# A nanobody against a RelE/ParE family toxin

The target is a bacterial toxin of the RelE/ParE family, from a type II toxin-antitoxin system: MTYRVQIQPPAAEDLDAAYRWIAERSPGSAARWLDGASRAIQTLSRFPERCPLAPEHDAFQEVIRQLLYGDYRVLFTVDGSQVRVLHVRHGARRYLTPEYSSLSDA

The starting binder was a nanobody (VHH): QVQLVESGGGLVQAGGSLRLSCAASGIIFKYYAMAWYRQDPGKQRALVARIFIFGSTKYDDSVKGRFTISRDNAKNTVHLQMNSLKPEDTAVYYCNAYNLDTGAEYWGQGTQVTVSS

Predicted structure:
Amino acid sequence: MTYRVQIQPPAAEDLDAAYRWIAERSPGSAARWLDGASRAIQTLSRFPERCPLAPEHDAFQEVIRQLLYGDYRVLFTVDGSQVRVLHVRHGARRYLTPEYSSLSDA
Amino acid sequence: QVQLVESGGGLVQAGGSLRLSCAASGIIFKYYAMAWYRQDPGKQRALVARIFIFGSTKYDDSVKGRFTISRDNAKNTVHLQMNSLKPEDTAVYYCNAYNLDTGAEYWGQGTQVTVSS
């Protein structure tokens, strides 16, 4: 079964912020990261439930899975034939909670 | 050679809608943040809307809720849907491409939008 992968607005913001952060510190590395992250996210179009539950699952009482890409955690849900990418967080950042879900960690 | 070609401008009555399009060639489109700017005679170009690589957006406060920027990486295009147009939206609108990684920046030649009352 092939899923439609959709990057939700908060995840798009996370990805664009990560890209900017990498571009500022390591010119040239941002393009490689962009290509790799995009490919990793697209793999969720098939067998997305291969990815384990994210730690956030317990706090939100929702089935939230994570895909690991380098130092980043891609948080997503599976809804019917759709994969909704909710956030992309650096692995060193705190796990999301309902009180914390809209914060931008810098 | 890099080209950004705008289309979709014209004359429209206040309250009307227009959809601007910008077709890009000569760049690897997925690496560029895309934007629309507008310019009144004698003034600096002002940002109207920007769409980043993964689709996050920023809007000038004067157009929030009325204008929508979108991009189609398969067709190398960016669009600006302009609804509820006002006479103060009258300007030349320019497409902009900016590579945040390299600093490369390109501009289109502009398209006139005129909103009559």

The site was formed mainly by two helical stretches of the target, A12 to A23 and S29 to S38, and the loop S26–G28 between them. Residues are numbered sequentially along each chain, not by an antibody scheme. Nothing was assayed, and all the structures and effects on binding described here are a model's predictions.

At the start, the binder's CDR1 met target D35 through K30 and Y31. In CDR2, F52, I53, F54 and S56 gathered around target D16, while in CDR3, L100 and D101 lay along the target from Y19 to G28. Each variant was made from the best design so far, called the parent, and compared with it.

## CDR2 and the helix bearing D16

The variant I53L+F54Y scored far below the parent. I53 had rested against target Y19 and L34, and F54 against L15, D16, W33 and L34, and both had hydrogen-bonded to D16 through the backbone. The variant could not be placed on the target with confidence. Moving a branch point and adding a hydroxyl are small changes, but either might upset a close hydrophobic fit, and the pair did not reveal which mattered.

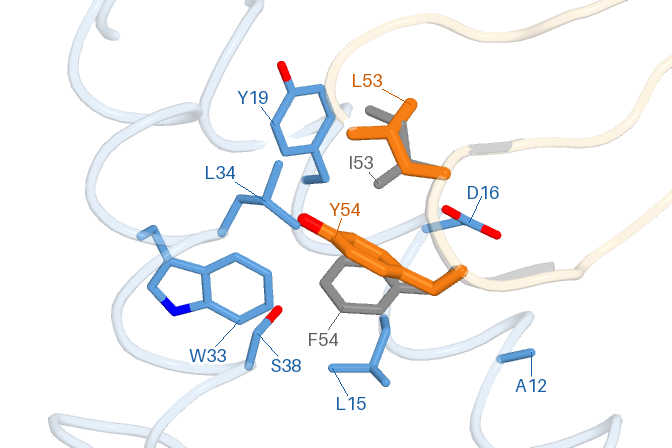
I53L+F54Y overlaid on the parent's pose near target L15, D16, Y19, W33 and L34, with old side chains gray, new ones orange and target residues blue. These views use one predicted model apiece and draw its polar contacts as dashes; the text follows the consensus of the predictions, so the two can differ.

G55H was a better predicted binder and became the parent. In CDR2, G55 had only grazed target A12 and D16, and the histidine only grazed D16. These contacts do not explain the gain.

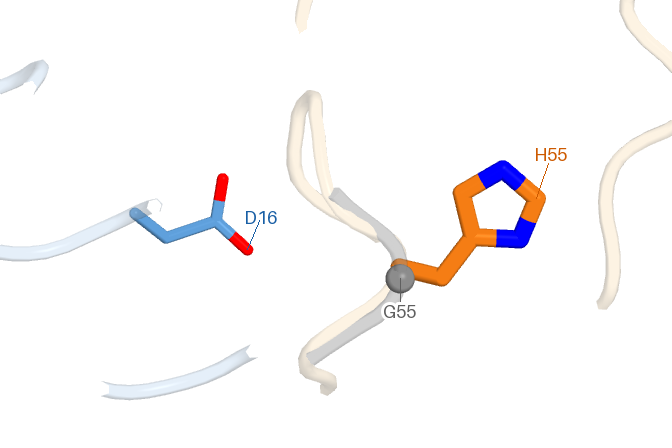
G55H beside target D16.

With S56D, predicted binding was sharply reduced. S56 had packed against target A12, E13 and D16, with both backbone and side-chain hydrogen bonds to D16. No reliable pose emerged for the variant. Aspartate probably suited this spot badly because it replaced a hydrogen-bond donor with a negative charge next to two acidic target residues.

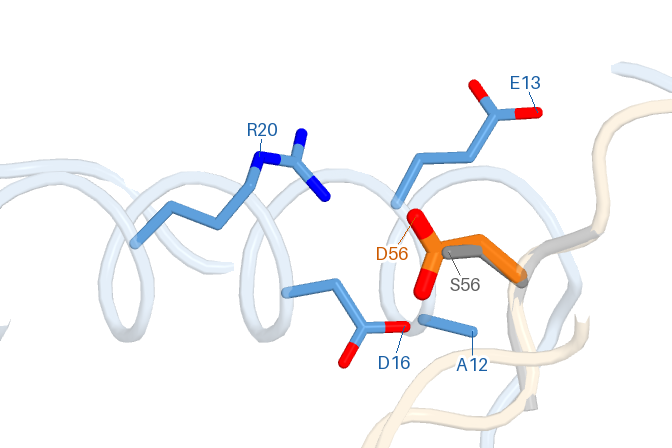
S56D overlaid on the parent's pose, with target A12, E13, D16 and R20.

I53P improved predicted binding and was carried forward alongside H55. Proline kept isoleucine's packing against target Y19 and L34 but, having no backbone NH, gave up the hydrogen bond to D16. Elsewhere, binder Y31 gained a backbone hydrogen bond to target Y19, and binder F54 lost touch with target W33. The ring may have held CDR2 in a shape that fitted the site well enough to outweigh these losses.

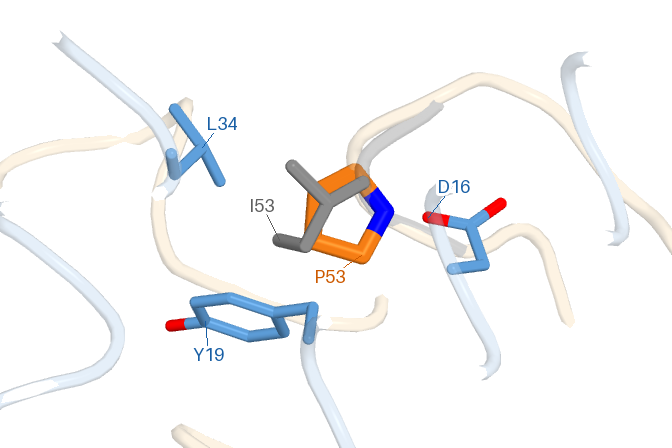
I53P with target D16, Y19 and L34.

P53G+S56T was predicted to be highly damaging, and the model could not settle on a pose. Glycine removed the ring that had lain against target Y19 and L34, and probably loosened the loop. Threonine kept a hydroxyl but added a methyl group where serine had fitted against target E13 and D16. Either could account for the loss.

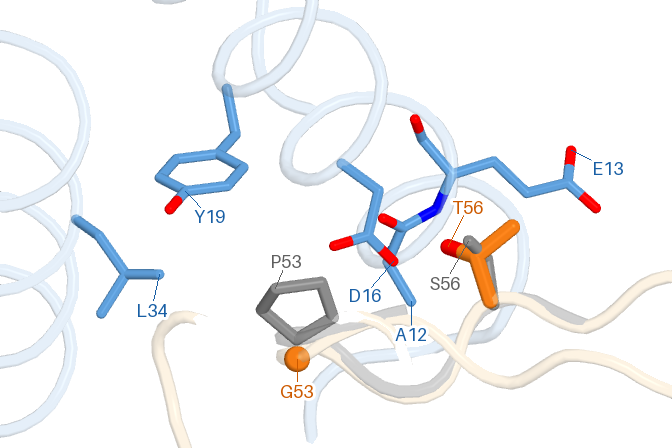
P53G+S56T overlaid on the parent's pose, with target A12, E13, D16, Y19 and L34.

## The aromatic contacts and the CDR3 edge

Y31L+S56Y made a much poorer predicted binder. In CDR1, Y31 had packed on target A31, L34 and D35 and hydrogen-bonded to D35, a bond that a leucine side chain cannot make. At position 56, a large ring replaced the small serine bonded to target D16. The variant had no dependable pose, so lost bonding and crowding were both possible causes.

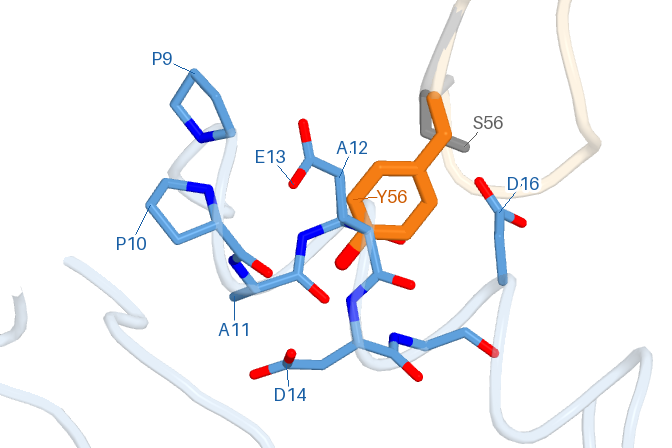
S56Y overlaid on the parent's pose, with the target stretch from P9 to D16.

F52H+F54L also scored well below the parent. F52 had leaned on target D16, and F54 on L15, D16 and L34. Both edits reduced the hydrophobic surface of CDR2, one with a smaller polar ring and the other with an aliphatic chain. That may be why no convincing complex was found, although their effects could not be separated.

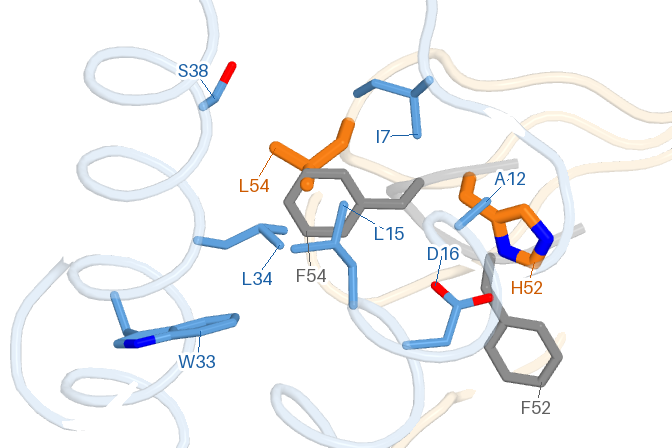
F52H+F54L with target A12, L15, D16, W33 and L34.

In CDR3, L100M+D101L greatly reduced predicted binding and left the pose uncertain. L100 had packed against target Y19 and R20. In this parent, D101 lay against target A23, G28 and A30 and hydrogen-bonded to the backbone of G28, A30 and A31. A carboxylate suits the start of a helix, where backbone NH groups lack partners, and leucine offers them nothing. That is a plausible cause, but methionine may also have contributed.

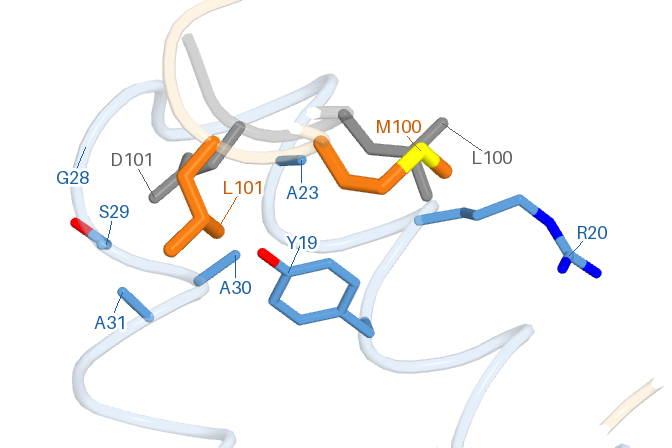
L100M+D101L overlaid on the parent's pose, with target Y19, R20, A23 and G28 to A31.

F54Y on its own was predicted to be severely damaging. Phenylalanine had sat against target L15, D16 and L34, whereas the tyrosine variant had no trustworthy placement. The only difference was a hydroxyl at the ring's tip, which suggests that this largely nonpolar spot had no room or no partner for it. It also suggests that F54Y could have sufficed for the earlier loss with I53L, leaving leucine at 53 unjudged.

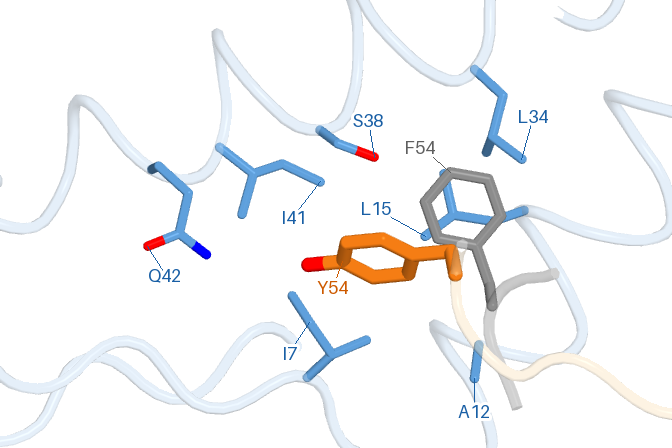
F54Y with target I7, A12, L15, L34, S38 and I41.

Y31R scored far below the parent, with no well-defined binding mode. Arginine might seem a natural partner for target D35, but tyrosine had combined its hydrogen bond to D35 with ring packing on target A31 and L34. A long, flexible cation probably could not reproduce that geometry, and binder K30 already supplied a positive charge to D35.

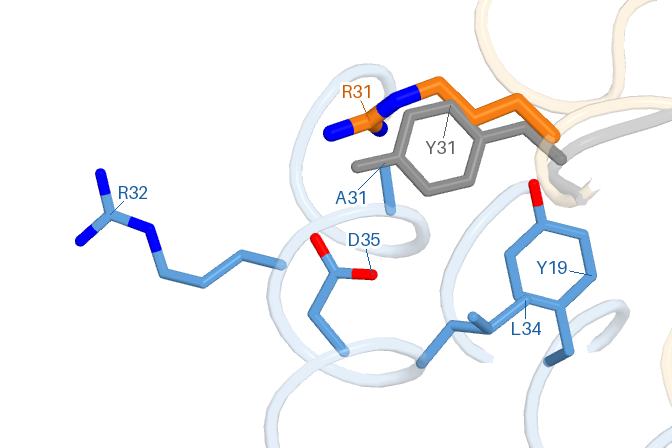
Y31R overlaid on the parent's pose, with target Y19, A31, R32, L34 and D35.

F54I was a far poorer predicted binder, and its position on the target was unresolved. Isoleucine is hydrophobic, but it is shorter than phenylalanine and branches next to the backbone. The contact with target L15 and L34 therefore seemed to depend on the reach and flat shape of the phenyl ring as well as its nonpolar character.

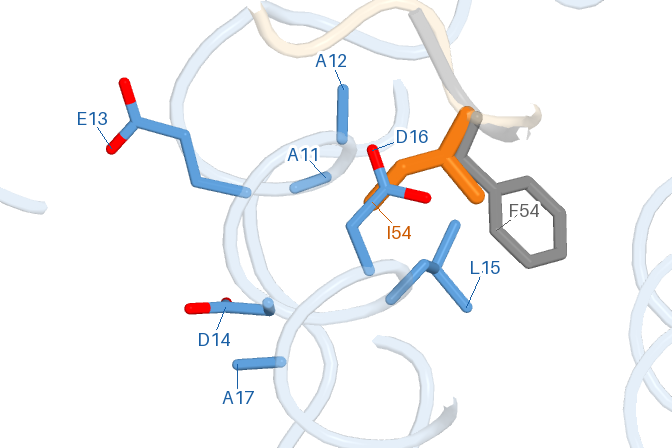
F54I overlaid on the parent's pose, with the target stretch from A11 to A17.

For F54Y+D101Y, predicted binding was again heavily reduced, with no credible pose. Besides adding the hydroxyl near target L15 and L34, the variant put a bulky ring in place of the carboxylate bonded to the target backbone at G28, A30 and A31. Since F54Y alone had caused a large drop, this said little about tyrosine at 101.

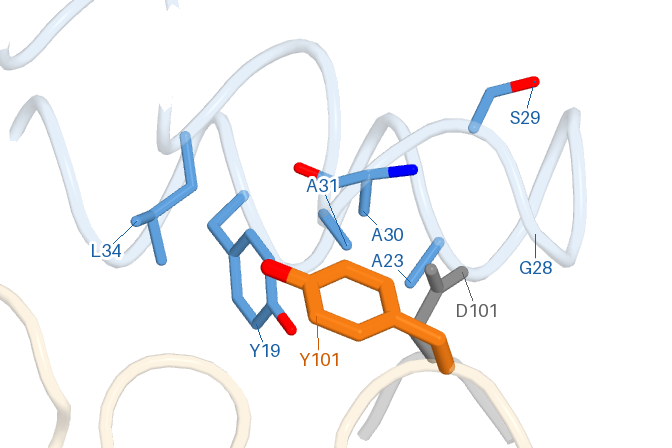
D101Y overlaid on the parent's pose, with target Y19, A23, G28 to A31 and L34.

## Around the target's D35 and D16

Y31V scored much lower than the parent. Here the variant did keep a pose, which showed what had gone. Valine retained the backbone hydrogen bond to target Y19 and the packing on A31, but lost the contact with L34 and both packing and hydrogen bonding with D35. Position 31 appeared to need a side chain able to reach and bond to that aspartate.

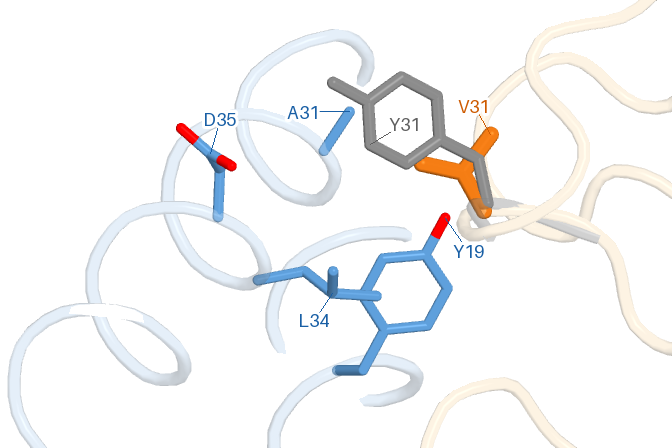
Y31V with target Y19, A31, L34 and D35.

The neighbouring edit K30Y was predicted to be very damaging. Lysine had formed a salt bridge with target D35, and the tyrosine variant could not be docked with any certainty. Losing the charge pair is the simplest explanation, though the added bulk may have played a part.

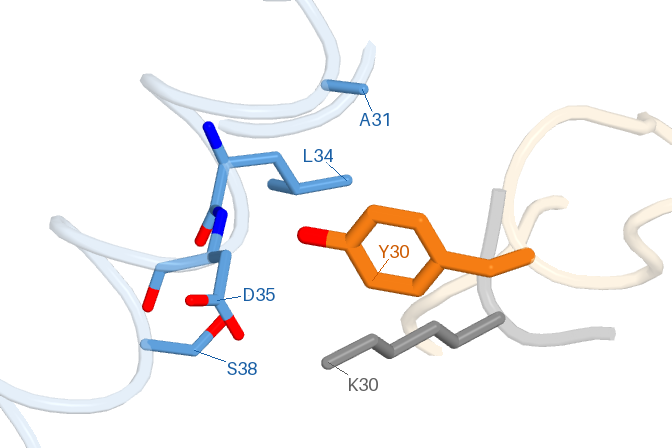
K30Y with target A31, L34, D35 and S38.

F52Q made a much poorer predicted binder, also without a reliable pose. F52 had packed only against target D16, so its contacts hardly explain so large a loss. The ring may have shielded the hydrogen bonds around D16 or supported the shape of CDR2 in a way that flexible, polar glutamine could not.

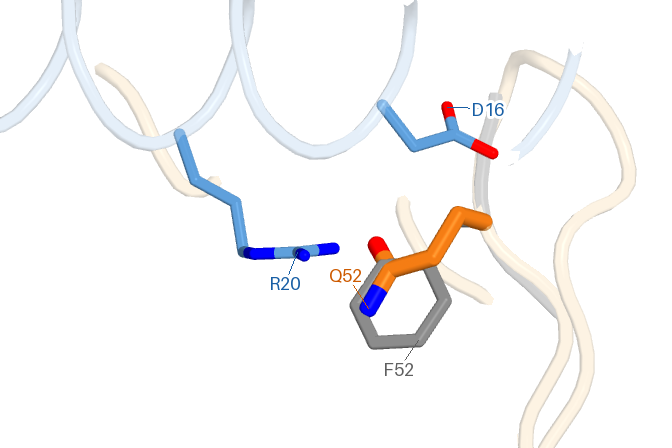
F52Q overlaid on the parent's pose, with target D16 and R20.

## The CDR loops from the target's D16 to D35

H55G+Y98D was predicted to be advantageous and became the parent, retaining P53. Where histidine had only brushed target D16, the restored glycine made a backbone hydrogen bond to it. Position 98, in CDR3, had no lasting target contact as either tyrosine or aspartate. Nearby, binder D101 gained a backbone-to-backbone hydrogen bond with target G28 and a bond to the backbone of S29, while binder L100 lost contact with target Y19.

D98 may have acted indirectly by resettling CDR3, but neither edit was tried alone on this parent. Histidine had earlier been favored over glycine, so the preference at 55 may depend on the surrounding sequence.

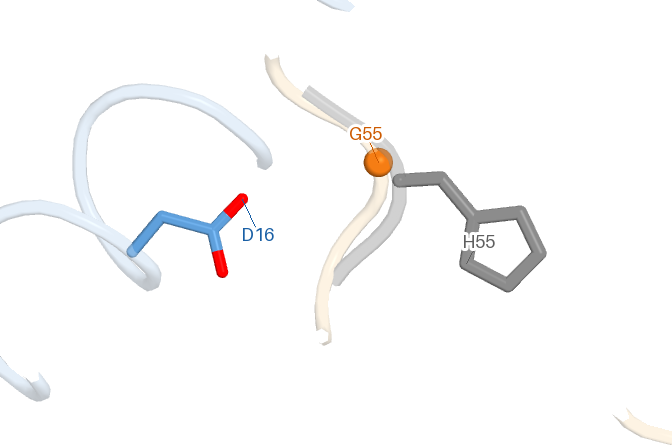
H55G beside target D16.

D98Y+L100P scored far below the new parent. Position 98 still made no persistent target contact, but the pose shifted: proline at 100 lay against target Y19, whereas leucine had lain against R20. Binder D101 lost its newly gained bonds to target G28 and S29. Those bonds had come and gone with D98, which fits an indirect role for it, but proline's constraint on the backbone could equally have displaced the loop.

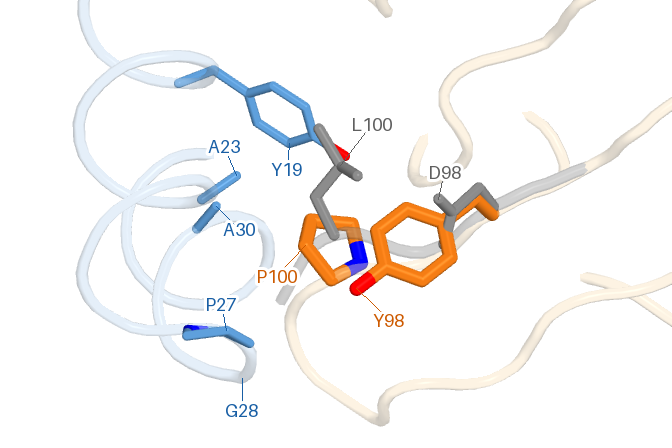
D98Y+L100P with the parent overlaid on the variant's pose, near target Y19, A23, P27, G28 and A30.

Y31H was predicted to be tolerated, scoring about the same as the parent, which was kept. Histidine preserved the backbone hydrogen bond to target Y19, the packing on A31 and D35, and the hydrogen bond to D35, losing only the contact with L34. Set beside valine and arginine, it suggested that a flat ring able to bond to D35 mattered more than touching L34.

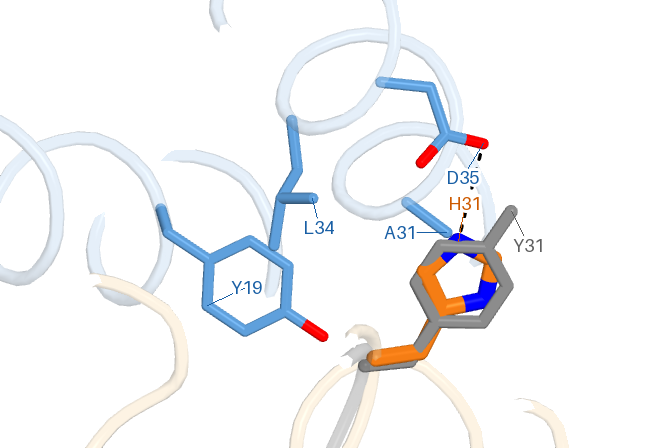
Y31H with target Y19, A31, L34 and D35.

## The resulting interface

The best design overall was the one produced by H55G+Y98D: QVQLVESGGGLVQAGGSLRLSCAASGIIFKYYAMAWYRQDPGKQRALVARIFPFGSTKYDDSVKGRFTISRDNAKNTVHLQMNSLKPEDTAVYYCNADNLDTGAEYWGQGTQVTVSS

With position 55 back to glycine, it differed from the start by I53P+Y98D. It was a far better predicted binder than the starting nanobody, and its interface was modelled with confidence.

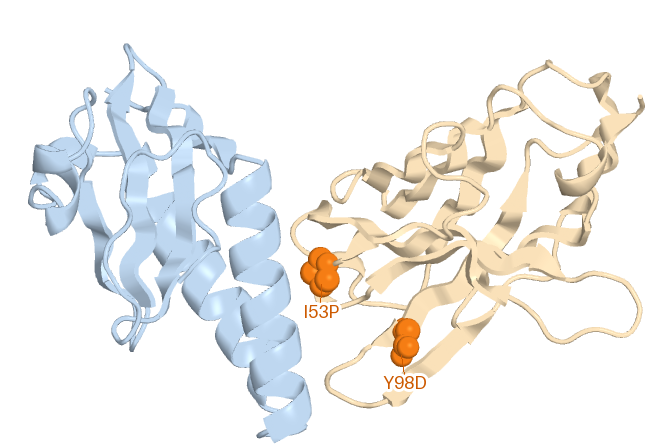
The final complex, with the target pale blue, the binder pale orange and the side chains that differ from the start as orange spheres.

The predictions favor a binder that surrounds target D16 with CDR2, offering hydrogen bonds from the backbone at 54, 55 and 56 and from a small serine at 56. They favor phenylalanine at 52 against target D16 and R20, proline at 53 against Y19 and L34, and phenylalanine at 54 against A12, L15 and L34. At target D35, they favor lysine at 30 and a hydrogen-bonding ring, tyrosine or histidine, at 31. In CDR3, the best design had leucine at 100 against target R20, aspartate at 101 bonded to the target backbone from G28 to A31, and aspartate at 98 away from direct contact, though none of these was tested in isolation.

The predictions argue against a negative charge at 56, a hydroxyl or an aliphatic replacement at 54, glutamine at 52, tyrosine at 30, and valine or arginine at 31. Glycine at 53, larger residues at 56 and replacements at 100 or 101 also call for caution, but they scored poorly only in combination with other edits.